# Reworking a Nanobody Around an Exposed Aromatic Ring

A phenylalanine on a helix sits at the centre of this binding site, and much of the nanobody folds around its ring. Around it lie a tyrosine and a lysine on the same helix, a methionine on a nearby strand, and stretches of backbone open to hydrogen bonding. The target is a lysozyme inhibitor LprI-like N-terminal domain-containing protein from Deinococcus. The structures here are computed models, and every verdict on binding comes from computed scoring of the interface, not from an experiment. Whether any of these designs really binds is unknown.

Target sequence: MQRMLRNFTAAVLVAAGMTAGGTAQAQNNCNTPGNSFEDVYCLSKVFVKADDDLNVAYQKLLKRLSPRAQATLRRTQRAWVSARNTDCTATDSKMGDIIYIGCAVDRTTARTNFLNDRYRECISSGCQPAKLNE

Starting nanobody sequence: QVQLQESGGGLVEAGGSLRLSCLGSGLTISYIDMGWFRQAPGKEREFVASISNSGGSTNYADSVKGRFTISRDNAKNTVYLQMSSLKPEDTAVYYCAGLTPGIQLVWGQGTQVTVSS

Predicted structure:
Amino acid sequence: MQRMLRNFTAAVLVAAGMTAGGTAQAQNNCNTPGNSFEDVYCLSKVFVKADDDLNVAYQKLLKRLSPRAQATLRRTQRAWVSARNTDCTATDSKMGDIIYIGCAVDRTTARTNFLNDRYRECISSGCQPAKLNE
Amino acid sequence: QVQLQESGGGLVEAGGSLRLSCLGSGLTISYIDMGWFRQAPGKEREFVASISNSGGSTNYADSVKGRFTISRDNAKNTVYLQMSSLKPEDTAVYYCAGLTPGIQLVWGQGTQVTVSS
Repeated sequence: MQRMLRNFTAAVLVAAGMTAGGTAQAQNNCNTPGNSFEDVYCLSKVFVKADDDLNVAYQKLLKRLSPRAQATLRRTQRAWVSARNTDCTATDSKMGDIIYIGCAVDRTTARTNFLNDRYRECISSGCQPAKLNE
Repeated sequence: QVQLQESGGGLVEAGGSLRLSCLGSGLTISYIDMGWFRQAPGKEREFVASISNSGGSTNYADSVKGRFTISRDNAKNTVYLQMSSLKPEDTAVYYCAGLTPGIQLVWGQGTQVTVSS
């Protein structure tokens, strides 16, 4: 379900494999003076981190949900991943498959914030299963 | 869908030379800047060299300056990395990369270079 962007991310992960425990302050520090290749490679690592954070937020929320609410979230998360893929990629006859990394980072960060909001509800006033349909 | 194909890797003795090629099989490279990265086992992938779409501007990592030369032949849709004075620390999988309009790197599958002492 997340395989296309995860598979692309996995190819980037072969390059990025040192960032266990990476910090949020490393995100968007891709304006280092240098060449465009290093800058774009840096952005790819920002996406890998954002995708990892999303998966952490997702699993953390799942653990707080009833089995019925879990089923809802699994379904809507799969749909969301598919939408991210459709919205943040294109196919070009000359360039092949293109991934718009900024699009992917922005969408992933927004979804992580959504999941964290649902989690904070679960640990305070109570989970809001109706909101999981988004 | 294969977009970039590297070739020319292999085993070479220290002090030797090797020429890598990157063919744009599903990608027209004359529109884009091209480059090479490498990744040694257990290390992060690192920049090696880049060349502008016209061939007029090149960049090199400090570790390879004076030893490696990047070039391109747009008529053959191919980028080259001429490696000379090879050292064991140059042992890595070498990846060709294209910088696309979407601000994304397109990668090849890699070619192994092993430098024996």

The central ring is the target's F37. In the starting model, the binder's D33, F37, F47, S50, A97, L99 and L105 all packed against it. Both chains have an F37, so each mention says whose it is. At the edges, the binder's E44 formed a salt bridge with the target's K45, and its L27 and I32 packed on the target's M95.

Each round names its edit and the old contacts first, which leaves room for a guess. An edit that improved the prediction was carried forward into the working design, and any other was dropped.

## Round 1: I103→T

Position 103 is in CDR3. In the starting design, the binder's I103 packed on the target's V40.

After I103→T, the binder was predicted to bind more tightly. T103 packed on the target's Y100 instead of V40. Nearby, the binder's Q104 gained a hydrogen bond to the backbone of the target's D97, and W107 gained both packing and a backbone-directed hydrogen bond at A15. Threonine is smaller and more polar than isoleucine, which may suit a place beside a tyrosine. The edit joined the working design.

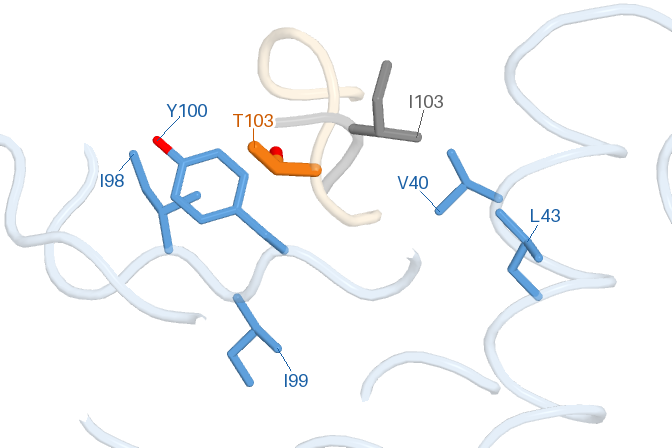
Close-up of I103→T, with the old side chain in gray, the new one in orange, and the target's V40, L43, I98, I99 and Y100 in blue. The close-ups each come from a single predicted structure, whose polar contacts are dashed; the text follows the consensus of the predictions, so the two can differ.

## Round 2: I29→V

Position 29 is in CDR1. The binder's I29 had no steady contact with the target.

Adding I29→V to the binder was predicted to make binding tighter. V29 made no steady contact either. The changes were at the framework edge: the binder's Q39 gained a hydrogen bond to the backbone of the target's A15, and E44 gained a hydrogen bond to Y41 and packing on A16, while W107 lost its contacts with A15. Nothing at position 29 itself explains the predicted gain. V29 was carried forward.

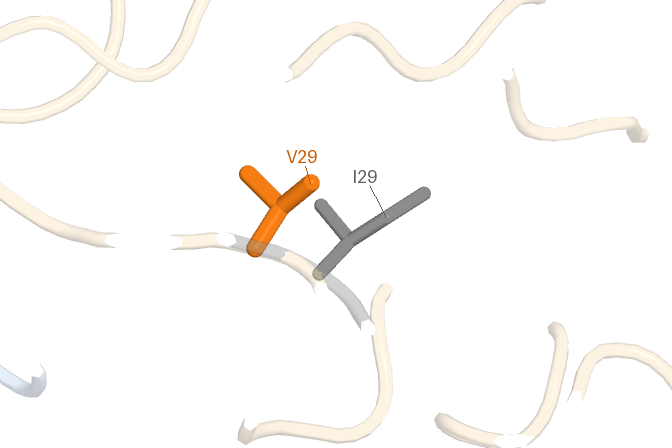
Close-up of I29→V, where no target residue lies close enough to be drawn.

## Round 3: Y31→F

Also in CDR1, the binder's Y31 packed on the target's K94.

The interface predicted for Y31→F was likely worse than that of the working design. F31 made no steady contact with the target. The binder's F37 and R45 picked up packing on the target's Y41, but E44 lost its contacts with Y41 and A16. The lapsed contact with K94 may account for part of the drop. The working design kept Y31.

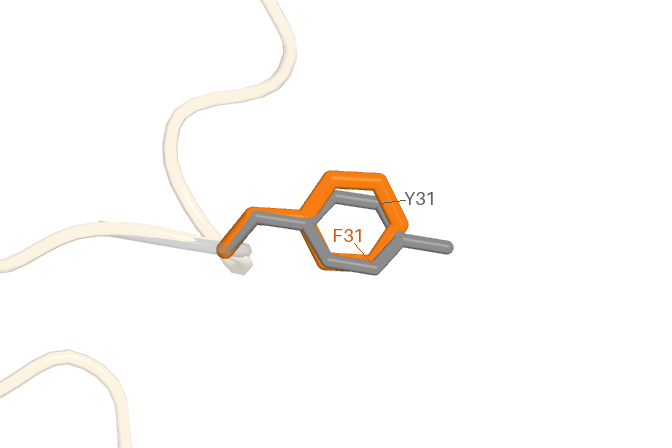
Close-up of Y31→F, with the old binder laid onto the new pose and no target residue close enough to be drawn.

## Round 4: G35→N

The binder's G35, in CDR1, made only slight contact with the target's F37.

In the G35→N variant, the bond with the target was predicted to be far weaker than in the working design. The model gave no trustworthy placement for N35, so its contacts cannot be described. Glycine has no side chain, and asparagine may simply have been too bulky so close to the central ring. G35 stayed.

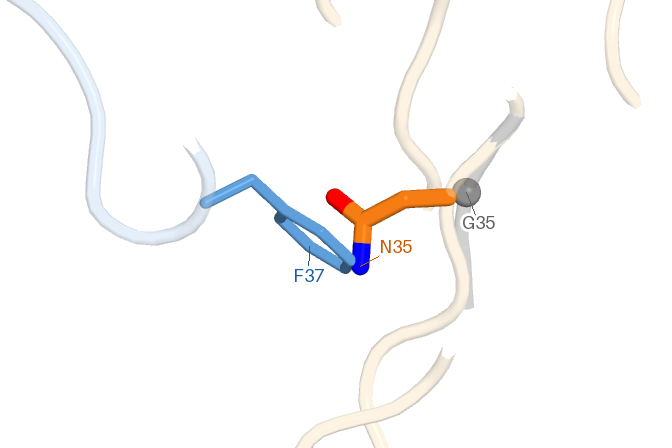
Close-up of G35→N, with the variant laid onto the earlier design's pose and the target's F37 drawn.

## Round 5: Y31→F, L99→R and Q104→A

This round brought back Y31→F together with two CDR3 edits. In the working design, the binder's Y31 packed on the target's K94, and L99 packed on S36, F37 and V40. Q104 hydrogen-bonded to the backbone of D97 and I99 and packed on I98 and I99.

After these three edits, the binder was predicted to bind more tightly. F31 packed on K94 this time. R99 kept all of L99's packing and added a hydrogen bond to the target's S36. A104 packed on F8 and I99, and its backbone hydrogen-bonded with that of I99. The binder's Q3 gained a hydrogen bond to the backbone of D97, while P101 lost its packing on M95. Arginine can offer both a long chain for packing and a charged end for polar contacts, but the round does not show which edit mattered most. All three were carried forward.

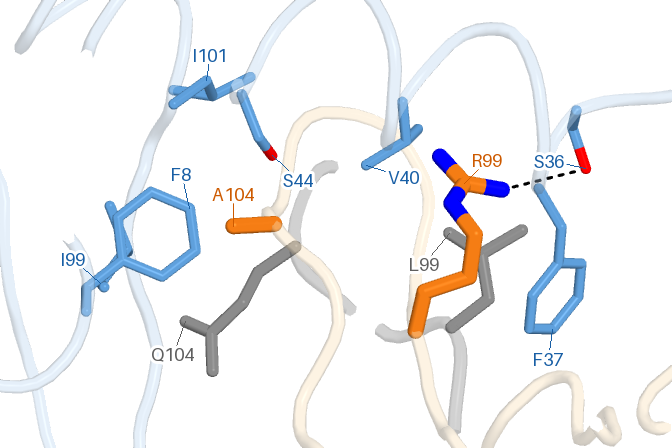
Close-up of L99→R and Q104→A, with the target's F8, S36, F37, V40, S44, I99 and I101 drawn.

## Round 6: N59→L

Position 59 is in CDR2, where the binder's N59 only grazed the target's G34 and N35.

Adding N59→L to the binder was predicted to make binding tighter. L59 packed on N35 more firmly than the asparagine had. A nonpolar side chain probably gives up less by being buried in such a contact. L59 joined the working design.

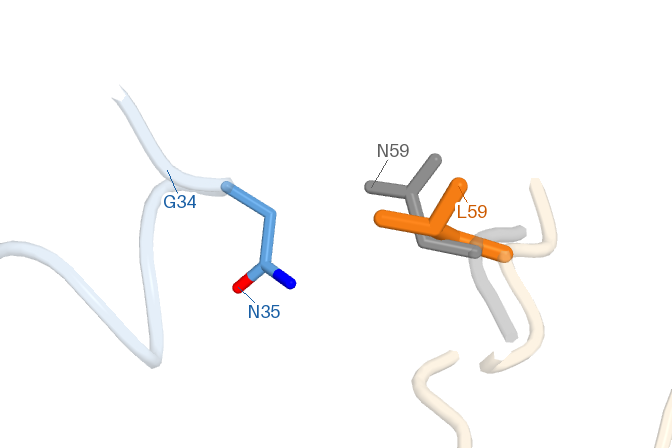
Close-up of N59→L, with the target's G34 and N35 drawn.

## Round 7: I32→V

In CDR1, the binder's I32 packed on the target's M95.

The interface predicted for I32→V was likely about equal to that of the working design. V32 still packed on M95. The two side chains are both nonpolar and differ little in size, which fits the result. With no gain to keep, I32 remained.

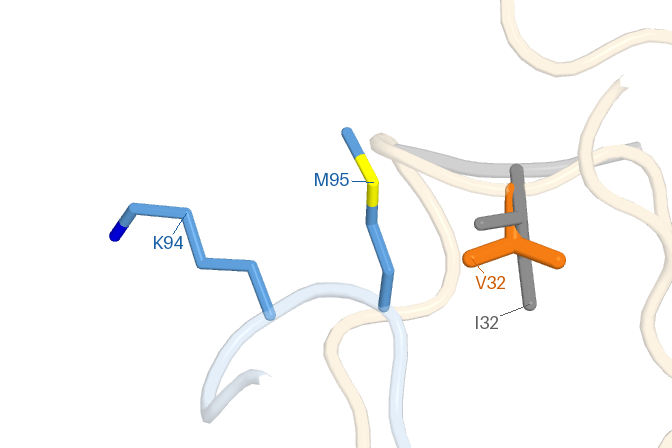
Close-up of I32→V, with the target's K94 and M95 drawn.

## Round 8: T100→R

The binder's T100, in CDR3, also packed on the target's M95.

In the T100→R variant, the bond with the target was predicted to be far weaker than in the working design. R100 still packed on M95, and the binder's F37, R45 and L105 gained packing on the target's Y41. However, Q3 lost its packing on G96 and D97, and Q39 lost a hydrogen bond to the backbone of V14. The arginine's charge found no acidic partner on the target in this model, which may have made it costly. T100 stayed.

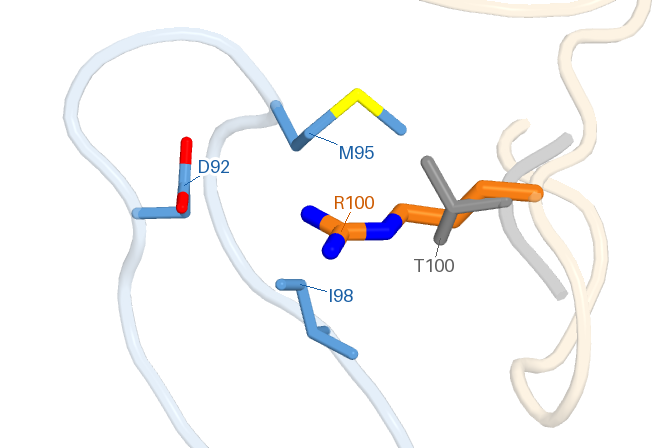
Close-up of T100→R, with the target's D92, M95 and I98 drawn.

## Round 9: G26→D, M34→T and G35→A

All three positions are in CDR1. The binder's G26 lightly touched the target's S93 and G96, while M34 and G35 each made slight contact with F37.

After these three edits, the binder was predicted to bind much more loosely. D26 had no steady contact, T34 still only brushed F37, and A35 packed on it. The whole binder shifted in its pose, and Q3 lost its contacts with the target's G96 and D97. Added bulk at position 35 may have contributed, but the edits cannot be told apart. None was kept.

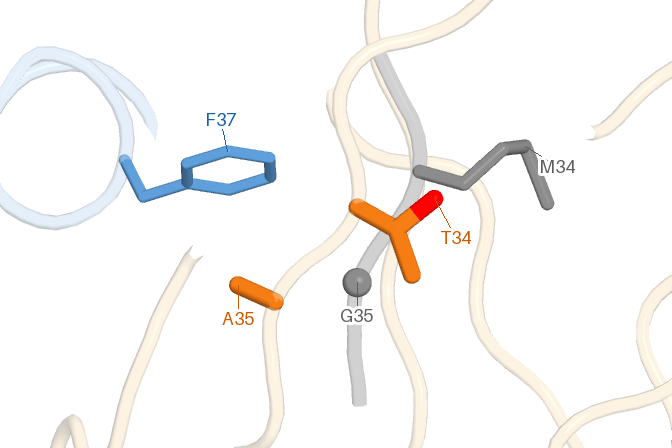
Close-up of M34→T and G35→A, with the target's F37 drawn.

## Round 10: L59→I

Back in CDR2, the binder's L59 packed on the target's N35.

Adding L59→I to the binder was predicted to make almost no difference to binding. I59 packed on N35 as well. Leucine and isoleucine are equally large and both nonpolar, so a near tie is unsurprising. L59 stayed.

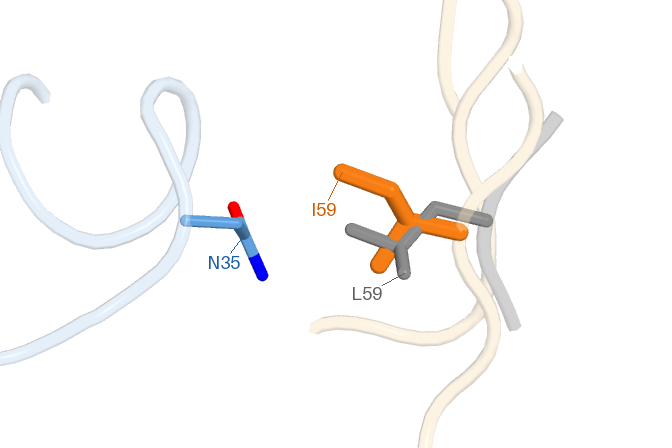
Close-up of L59→I, with the target's N35 drawn.

## Round 11: G98→N

The binder's G98, in CDR3, lightly touched the target's F37.

The interface predicted for G98→N was likely far worse than that of the working design. N98 made only slight contacts, with F37 and M95. Meanwhile, Q3 lost its contacts with the target's G96 and D97. A side chain where glycine had none may have disturbed the surrounding fit. G98 stayed.

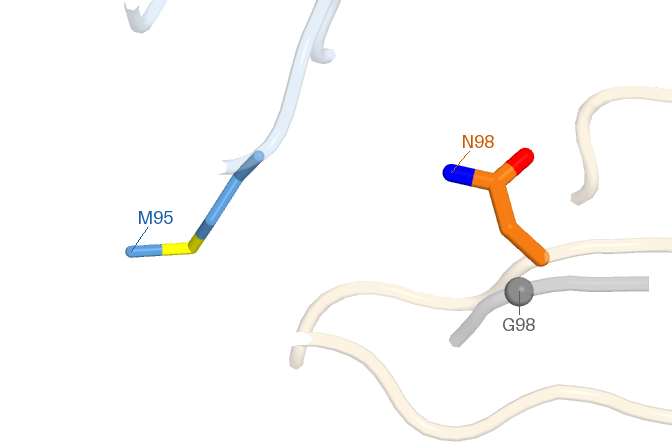
Close-up of G98→N, with the target's M95 drawn.

## Round 12: D33→A, G35→E and A104→V

In the working design, the binder's D33 packed on the target's F37, and G35 touched it lightly. A104 packed on F8 and I99, with a backbone-to-backbone hydrogen bond to I99.

In the variant with D33→A, G35→E and A104→V, the bond with the target was predicted to be far weaker than in the working design. None of the three new residues could be placed reliably. Glutamate adds both bulk and charge beside a nonpolar ring, a plausible problem, though the other two edits may share the blame. All three were dropped.

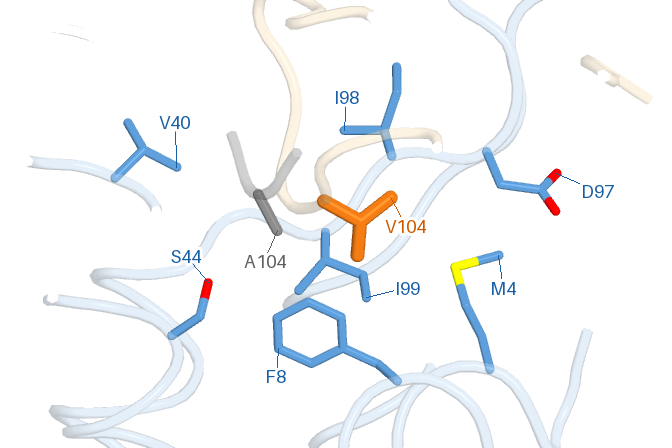
Close-up of A104→V, with the variant laid onto the earlier design's pose and the target's M4, F8, V40, S44, D97, I98 and I99 drawn.

## Round 13: R99→L

This edit put the starting residue back at position 99. The binder's R99 hydrogen-bonded to the target's S36 and packed on S36, F37 and V40.

After R99→L, the binder was predicted to bind much more loosely. L99 kept the packing but not the hydrogen bond, which leucine's side chain cannot make. The binder's Q39 also lost its hydrogen bonds to the backbone of V14 and A15. The missing polar contact with S36 is a likely part of the cost. R99 stayed.

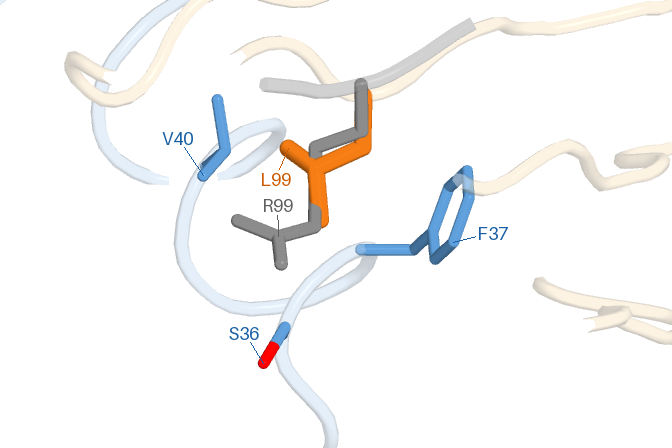
Close-up of R99→L, with the target's S36, F37 and V40 drawn.

## Round 14: S50→W

In CDR2, the binder's S50 packed on the target's F37.

Adding S50→W to the binder was predicted to make binding much weaker. W50 had no reliable placement. Tryptophan is far larger than serine, and there was probably too little room for it. S50 stayed.

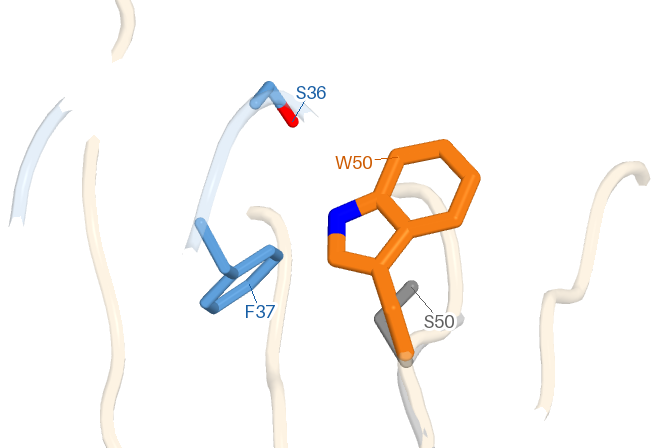
Close-up of S50→W, with the variant laid onto the earlier design's pose and the target's S36 and F37 drawn.

## Round 15: I32→V, T100→R and P101→D

Two earlier edits returned here alongside a new one, P101→D. The binder's I32 and T100 both packed on the target's M95, and P101 had no steady contact.

The interface predicted for this trio was likely better than that of the working design. V32 and R100 both packed on M95, and R100 now formed a salt bridge with the target's D92. D101 made no steady contact. The binder's Q3 gained a hydrogen bond to the backbone of M95 but lost its packing on G96 and D97, and T103 lost its packing on Y100. The pairing of opposite charges at R100 and D92 is a likely contributor, though P101→D was never tried alone. All three edits were kept.

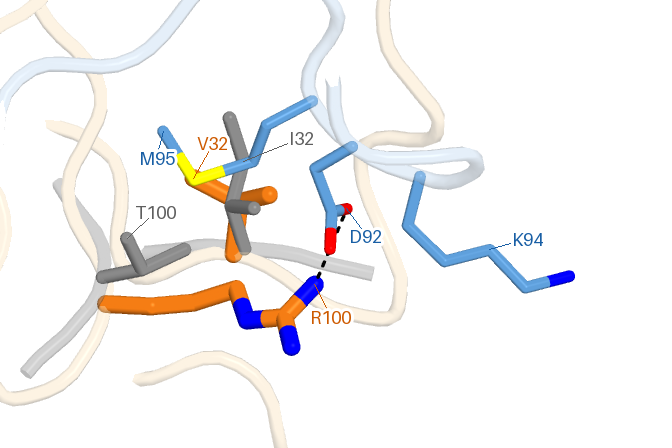
Close-up of I32→V and T100→R, with the target's D92, K94 and M95 drawn.

## The final design

The design from round 15 was the best overall, and its predicted binding was far stronger than the starting nanobody's. It carries I29→V, Y31→F, I32→V, N59→L, L99→R, T100→R, P101→D, I103→T and Q104→A.

Final nanobody sequence: QVQLQESGGGLVEAGGSLRLSCLGSGLTVSFVDMGWFRQAPGKEREFVASISNSGGSTLYADSVKGRFTISRDNAKNTVYLQMSSLKPEDTAVYYCAGRRDGTALVWGQGTQVTVSS

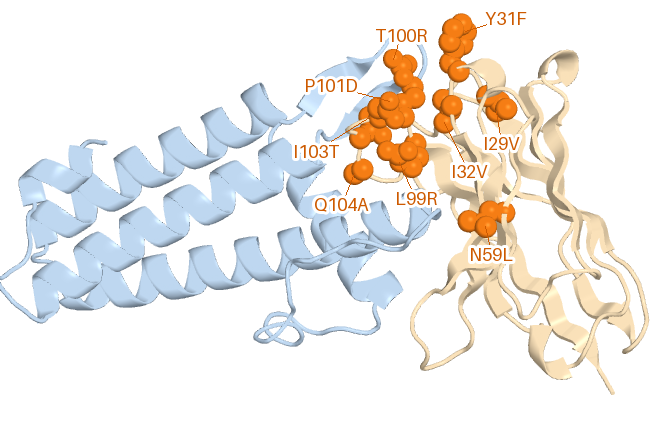
The whole final complex, with the target in pale blue, the binder in pale orange, and the side chains that differ from the start shown as orange spheres.

## What this target wants from a binder

The predictions favor a binder that closes around the target's F37 without crowding it. Binder positions 37, 47, 97 and 105 supply nonpolar packing there and never changed. Positions 35 and 98 favor glycine: every larger residue tried was predicted to be much worse, though at 35 only asparagine was tested alone. Position 50 favors a small serine over tryptophan.

Position 99 favors arginine, which packs beside F37 and also hydrogen-bonds to the target's S36. Position 59 favors a nonpolar side chain against N35, with leucine and isoleucine about equal. Position 32 likewise accepts isoleucine or valine against M95.

Some lessons depend on context. Arginine at 100 looked poor alone but good alongside V32 and D101, where it reached the target's D92. Phenylalanine at 31 looked worse alone, yet was part of a better trio when it packed on K94. At 104, alanine arrived in a group that improved the prediction, so its own share is unknown. Threonine at 103 was favored on its own, while valine at 29 was predicted to help for reasons the contacts do not show.

At the edges, the predictions favor keeping Q3 and Q39, whose side chains hydrogen-bond to the target's backbone, and E44, which pairs with K45. The main things to avoid are bulk beside the central ring and a charge with no partner.